Mutations in a nanobody designed against a CopC family protein

The target is a copper resistance CopC family protein from Robiginitomaculaceae, and the sequence used may represent one domain of it. The site lies mainly on β-strands and adjoining loops, where small hydrophobic side chains sit among basic ones. All structures and outcomes described here are computational predictions, and none has been tested experimentally.

Target sequence: MKRSVLKLTLGAFLMASLLAPTAMAHTKVQSATLEDGGVYQTMPDVFDLVFAQKVGLATFSLKDSEGKAVVVDFTPSKSREAKFSIPMPELKSGLYEMTWRAVSKDGHVVKGSLSFTVQ

Starting nanobody (VHH, 124 residues): QVQLVESGGGLVQPGGSLRLSCAASGFTFSPYFFAWFRQAPGKEREGVSWLFWDGGATTYVDSVKDRFTISRHNANNTVYLQMNMLKPEDTAIYYCAADVSEGPGESRDDDYYWGQGTQVTVSS

Predicted complex (target, then binder):
Amino acid sequence: MKRSVLKLTLGAFLMASLLAPTAMAHTKVQSATLEDGGVYQTMPDVFDLVFAQKVGLATFSLKDSEGKAVVVDFTPSKSREAKFSIPMPELKSGLYEMTWRAVSKDGHVVKGSLSFTVQ
Amino acid sequence: QVQLVESGGGLVQPGGSLRLSCAASGFTFSPYFFAWFRQAPGKEREGVSWLFWDGGATTYVDSVKDRFTISRHNANNTVYLQMNMLKPEDTAIYYCAADVSEGPGESRDDDYYWGQGTQVTVSS
Repeated sequence: MKRSVLKLTLGAFLMASLLAPTAMAHTKVQSATLEDGGVYQTMPDVFDLVFAQKVGLATFSLKDSEGKAVVVDFTPSKSREAKFSIPMPELKSGLYEMTWRAVSKDGHVVKGSLSFTVQ
Repeated sequence: QVQLVESGGGLVQPGGSLRLSCAASGFTFSPYFFAWFRQAPGKEREGVSWLFWDGGATTYVDSVKDRFTISRHNANNTVYLQMNMLKPEDTAIYYCAADVSEGPGESRDDDYYWGQGTQVTVSS
């Protein structure tokens, strides 16, 4: 009855649980101050980027709708961290794209991006 | 066919320096990054340094930061690892690796091209 169902569920759950946490050990973004596709009237002073595990943040760039680089006060991280706070420049109205590259402790490299609009 | 050939390993005293080279050939697509990995006896292979081809950004693991420098020579498709202030714990086989995958997401080490490795020994 319940124990038999639990054993079947446990078997599948254990396989999924074991694989899922291990898979999330890869450099997935856990949260960010801005959302992909977000539209904002006002910009935060600081962009926070949080990863599911500690990473080295190697690159971070911001481009406007014409593909021109926007100057950002970013220096590659000195140590592996889960959270990075990057000062935001003043932005004109328009579409922007953030792109970053992070390196996990096990040497995996992740490229991420996030687009947003300033009104 | 892609080939990576390391050279420049050897025996050096603590505090000494070595420069490793990785000659790369046979790439059909531009590399996404080059990297150095190392494997000490009885330990898992670990990443040491990465050089991203576009933009030339570099990064390092904490244990080698400010002592090791990854660089490239575009004309020769050669990547270097300058290792200064070497310590006994830097003793390992050093491998050059390259990834040519451009896709979004994650680059994993089973997708890399690998060299044969070169031994670095730091001992008194």

Residues are numbered sequentially along each chain, without an antibody numbering scheme. Initially, the binder's CDR1 and CDR2 aromatics pack around target Arg101, Val103 and Val109, while CDR3 hydrogen-bonds to the strand running from target Gly107 to Lys111. Mutations always refer to the binder, and each mutant is compared with the parent sequence, the best design up to that point.

In the F33L/G105Y/E106R mutant, the binder's predicted hold on the target is weaker. In the parent, CDR1 Phe33 packs against target Val109, while in CDR3, Gly105 pairs with the backbone of target Lys111 and Glu106 hydrogen-bonds to target His108. The mutant cannot be placed reliably, so its contacts are unknown. Replacing an acid with arginine may be unfavorable beside this basic surface.

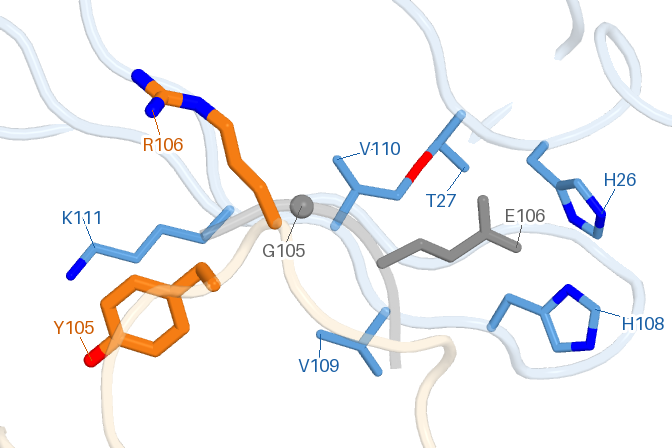
E106R and G105Y laid onto the parent's pose near target His108 and Lys111, with old side chains in gray, new ones in orange and target residues in blue. Only one of the repeated predictions is pictured each time, with dashes for its possible hydrogen bonds; a bond that most other predictions lack is treated as absent in the text.

Carrying F33Y and E106H, the binder is predicted to bind worse than the parent sequence. Again, no dependable pose emerges. Tyrosine adds a hydroxyl to the ring that lay against target Val109, and histidine removes the carboxylate beside target His108. Both mutants so far alter positions 33 and 106, leaving their effects unresolved.

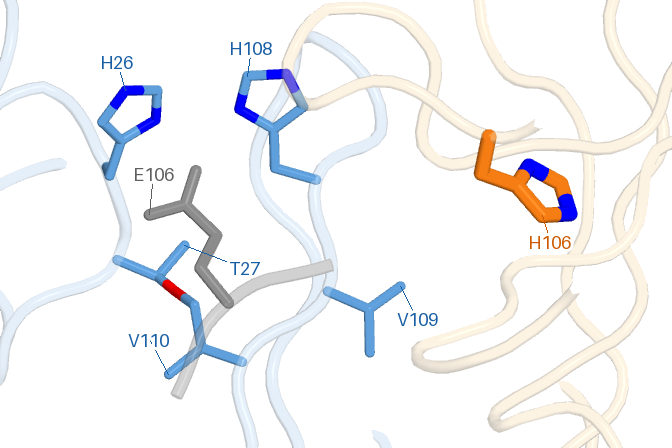
E106H laid onto the parent's pose, with target His26, His108 and Val110.

Against the target, the W53L/D99E mutant is predicted to perform far better than the parent sequence. Position 53 in CDR2 makes no persistent contact as either residue. In CDR3, Asp99 also had none, but Glu99 packs against target Lys111 and forms a salt bridge with it, plausibly because the extra methylene extends its reach.

The pose shifts as well. Binder Trp50 gains target Val109, and binder Ala57 meets target Ala58 and Pro76. Binder Phe52, Arg108 and Tyr112 lose their contacts with target Val109, His108 and Gly107, respectively. The gain cannot be assigned to one mutation, and both are carried forward.

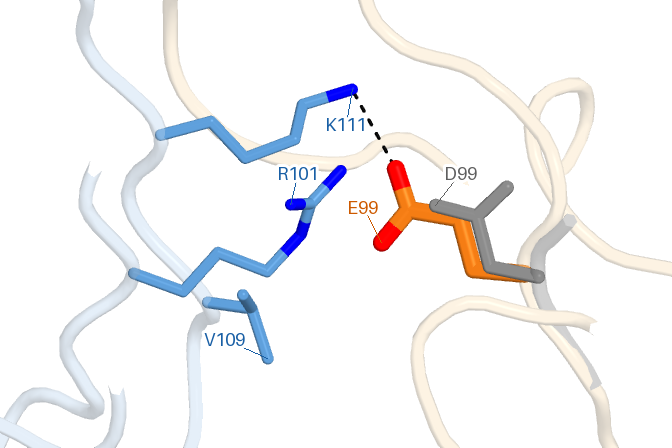
D99E, with the old binder laid onto the new pose beside target Arg101, Val109 and Lys111.

The computed verdict on E102W/G103W is greatly reduced binding. In CDR3, Glu102 only grazed target Arg101 and Lys111, while the Gly103 backbone hydrogen-bonded to that lysine. Trp102 now packs on the lysine, but Trp103 loses the hydrogen bond. Although binder Phe52 regains target Val109, the added packing apparently cannot offset the loss of this bond and a negative charge.

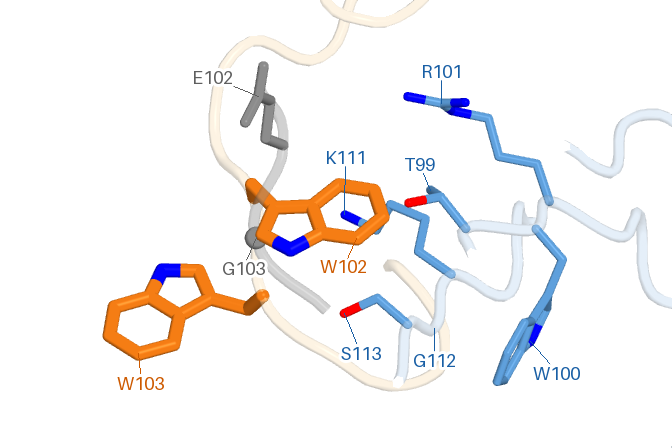
E102W and G103W near target Trp100, Arg101 and Lys111.

In the D54E/G55T/S107A mutant, the modelled hold on the target is stronger. In CDR2, Gly55 had no stable contact, whereas Thr55 hydrogen-bonds to the backbone of target Ala58 and packs against target Thr59 and Pro76. Threonine, with both a hydroxyl and a methyl group, seems suited to this partly polar patch. Glu54 remains peripheral, and CDR3 Ala107 keeps the serine's backbone pairing with target Val109. Binder Glu99 also gains a salt bridge to target Arg101. The mutations are not tested separately, and all three are retained.

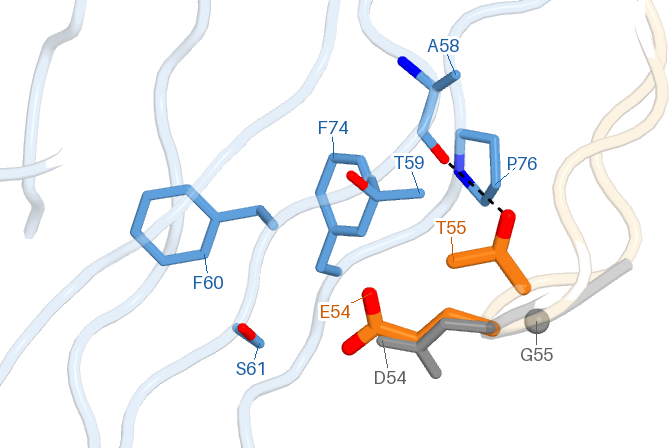
G55T and D54E beside target Ala58, Thr59, Phe60 and Pro76.

With Y32F and Y112W, the binder is expected to bind far worse than the parent sequence. CDR1 Tyr32 packed against target Arg101, and CDR3 Tyr112 lightly brushed target Val109. The mutant has no reliable pose, so the missing hydroxyl at 32 and the larger ring at 112 both remain possible causes.

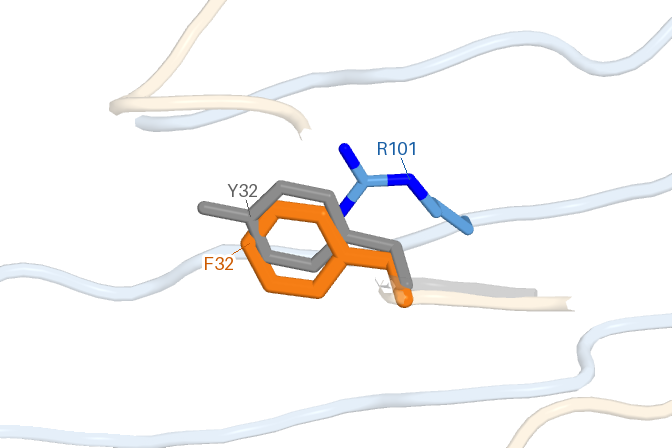
Y32F laid onto the parent's pose next to target Arg101.

The F33Y/T55Y mutant performs worse than the parent sequence in the prediction. Tyr33 packs on target Arg101 and Val109, as the phenylalanine did. Tyr55 keeps contact with target Thr59 and Pro76, reaches Phe74, and exchanges the hydrogen bond to the Ala58 backbone for one to Phe60. The contacts offer no clear explanation, but a wider reach evidently does not guarantee a better design.

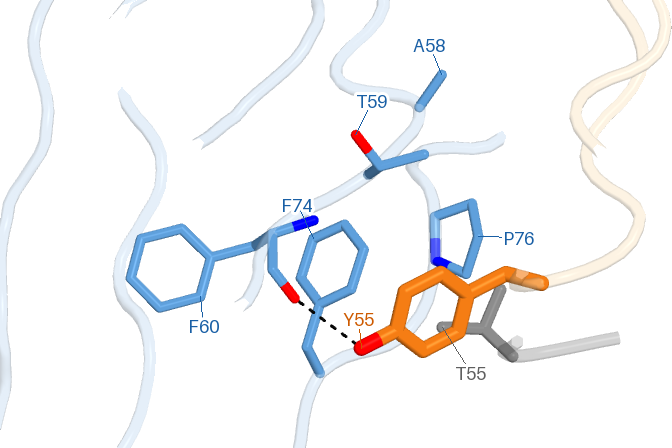
T55Y among target Ala58, Thr59, Phe60, Phe74 and Pro76.

For F33S/S101G, the predicted verdict is improved binding. Ser33 gives up the phenylalanine's packing on target Arg101 and Val109, while CDR3 Gly101 preserves the serine's backbone hydrogen bonding to target Arg101 and Lys111. Binder Glu99 now packs against the arginine but loses its salt bridge to the lysine, and binder Ala107 gains packing on target Val109. Smaller side chains may let CDR3 settle more comfortably against the strands. Both mutations join the parent sequence.

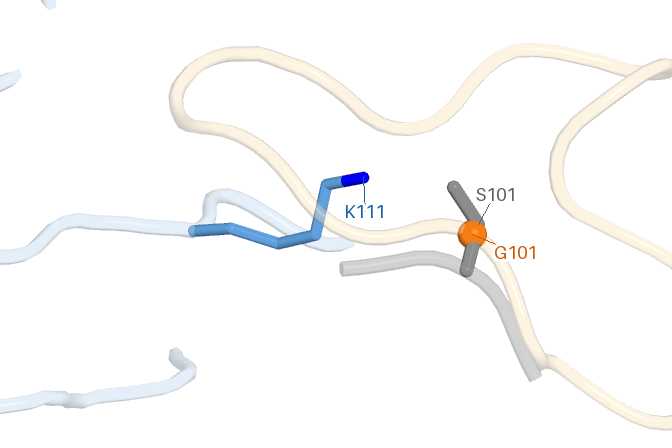
S101G beside target Lys111.

In the T55I/E99K mutant, the predicted hold on the target is much weaker, and the pose is uncertain. Isoleucine lacks the hydroxyl with which Thr55 could bond to the backbone of target Ala58. Lysine reverses the charge that paired Glu99 with target Arg101. Electrostatic repulsion is a plausible cause, though either mutation could contribute.

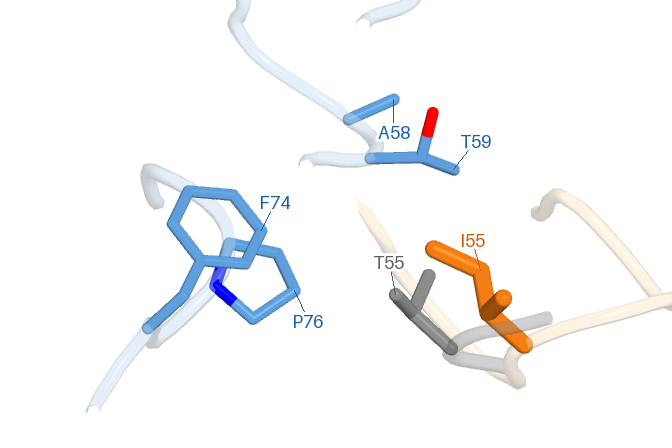
T55I near target Ala58, Thr59, Phe74 and Pro76.

Carrying E54L and G103Y, the binder is predicted to bind about as well as the parent sequence, which is kept. Leu54 packs against target Thr59, as Glu54 does in the parent, and Tyr103 retains the backbone hydrogen bond to target Lys111. Unless the effects cancel, position 54 needs no charge and position 103 can accept an aromatic ring when that bond survives.

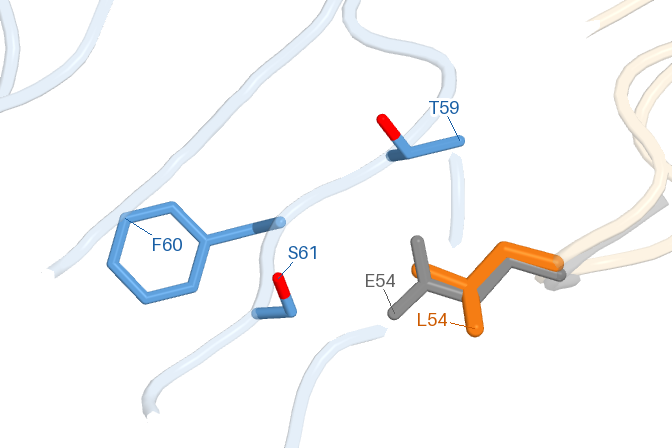
E54L beside target Thr59, Phe60 and Ser61.

Against the target, the Y32K/G101N mutant is computed to perform worse than the parent sequence. Lys32 still packs on target Arg101, Asn101 keeps the glycine's backbone hydrogen bonds, and binder Glu102 gains a salt bridge to the same arginine. These contacts do not account for the decline. Placing lysine beside arginine may be costly, as may losing glycine's conformational freedom.

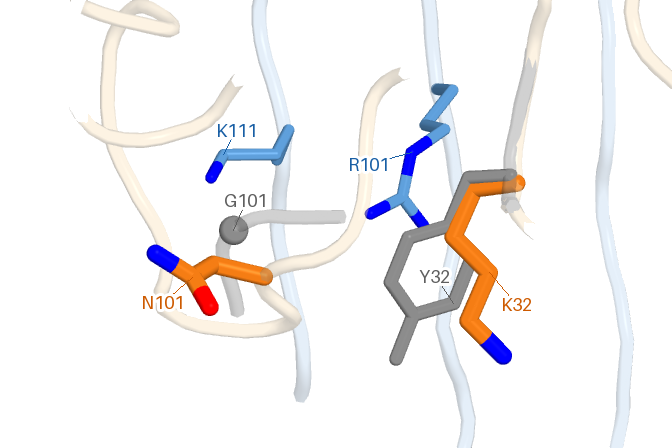
G101N and Y32K near target Arg101 and Lys111.

The modelled verdict on G101P/E106Q/Y112P is sharply reduced binding, with no trustworthy pose. Proline has no amide hydrogen and restricts the backbone, which probably suits position 101 poorly given its hydrogen bonding to target Arg101 and Lys111. Gln106 removes the charge beside target His108, and Pro112 further constrains CDR3 near target Val109.

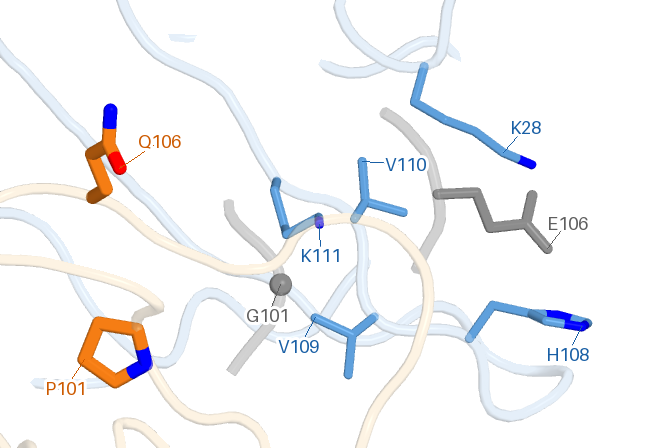
E106Q and G101P laid onto the parent's pose, with target Lys28, His108 and Lys111.

In the G101A/G105N mutant, the binder's expected hold on the target is weaker. Ala101 keeps its backbone hydrogen bonds to target Arg101 and Lys111, Asn105 still pairs with the lysine's backbone, and binder Glu99 recovers its salt bridge to that lysine. The contacts leave the loss unexplained, although the loop may adopt this shape more easily with glycines.

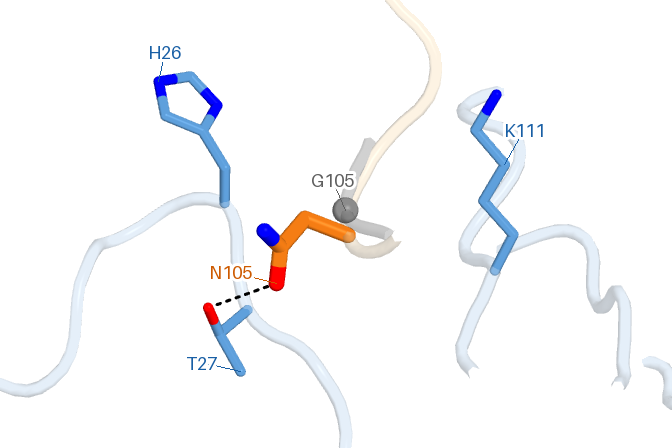
G105N near target His26, Thr27 and Lys111.

With G105F and Y112W, the binder is predicted to bind far worse than the parent sequence. Gly105 paired with the backbone of target Lys111, and Tyr112 made only marginal contact with target Val109. The mutant cannot be positioned with confidence. Every replacement of Gly105 so far accompanies a decline, suggesting a preference for glycine, though none is made alone.

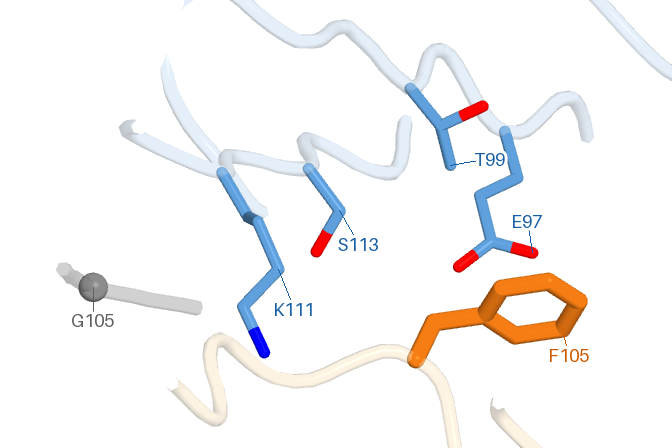
G105F laid onto the parent's pose near target Glu97, Thr99, Lys111 and Ser113.

The A107M/Y112W mutant performs far worse than the parent sequence in the model. Met107 keeps the alanine's backbone pairing and packing with target Val109 and extends to target Lys111, while Trp112 remains marginal. Binder Asp111 loses its salt bridge to that lysine, and binder Gly101 loses its hydrogen bond to target Arg101. Methionine may crowd this polar network, but Y112W is common to three strongly disfavored mutants and could itself be responsible.

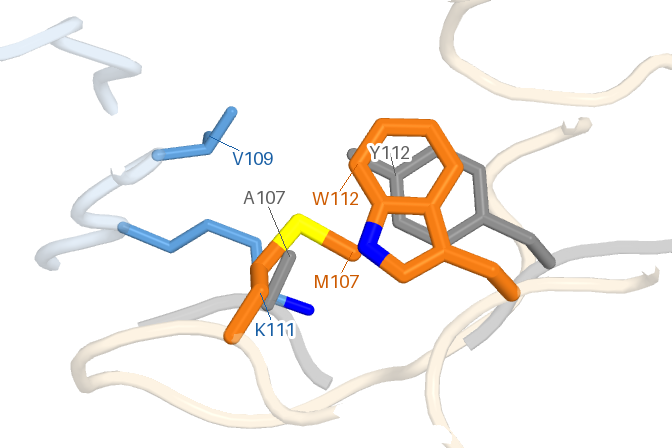
A107M and Y112W beside target Val109 and Lys111.

The best design overall is the F33S/S101G mutant, which also carries W53L, D54E, G55T, D99E and S107A. Its interface is modelled with confidence, and it is predicted to bind far better than the starting nanobody.

Final sequence: QVQLVESGGGLVQPGGSLRLSCAASGFTFSPYSFAWFRQAPGKEREGVSWLFLETGATTYVDSVKDRFTISRHNANNTVYLQMNMLKPEDTAIYYCAAEVGEGPGEARDDDYYWGQGTQVTVSS

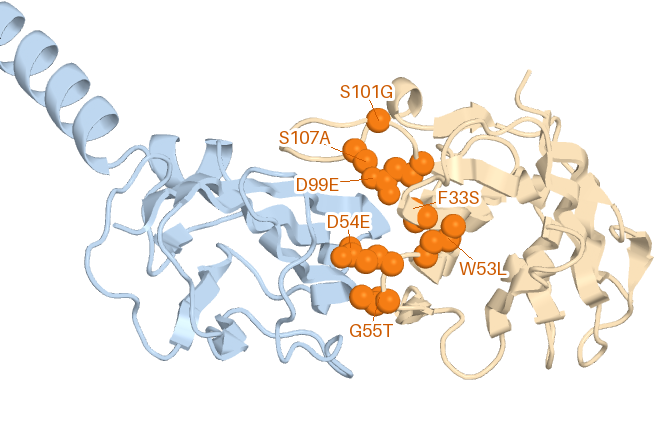
The final complex, with the target in pale blue, the binder in pale orange and side chains that differ from the start as orange spheres.

The predictions favor a binder that follows the target's Val109 to Lys111 strand with backbone hydrogen bonds, using small CDR3 residues: glycine at 101 and 105 and alanine at 107. They also favor acids opposite the target's basic side chains, with binder Glu99 at Arg101, Glu106 at His108, Asp111 at Lys111 and framework Asp62 at Arg80. Binder Trp50 and Phe52 cover target Val103 and Val109, Tyr32 lies against target Arg101, and the small, polar Thr55 fits beside target Ala58, Thr59 and Pro76. Serine suffices at binder position 33, and positions 54 and 103 appear more permissive.

Because the mutations come in groups, what to avoid is less certain. The predictions disfavor designs with added positive charge at binder positions 32, 99 or 106, proline in CDR3, bulky residues at 55, 105 or 107, or tryptophan at 112 or at both 102 and 103.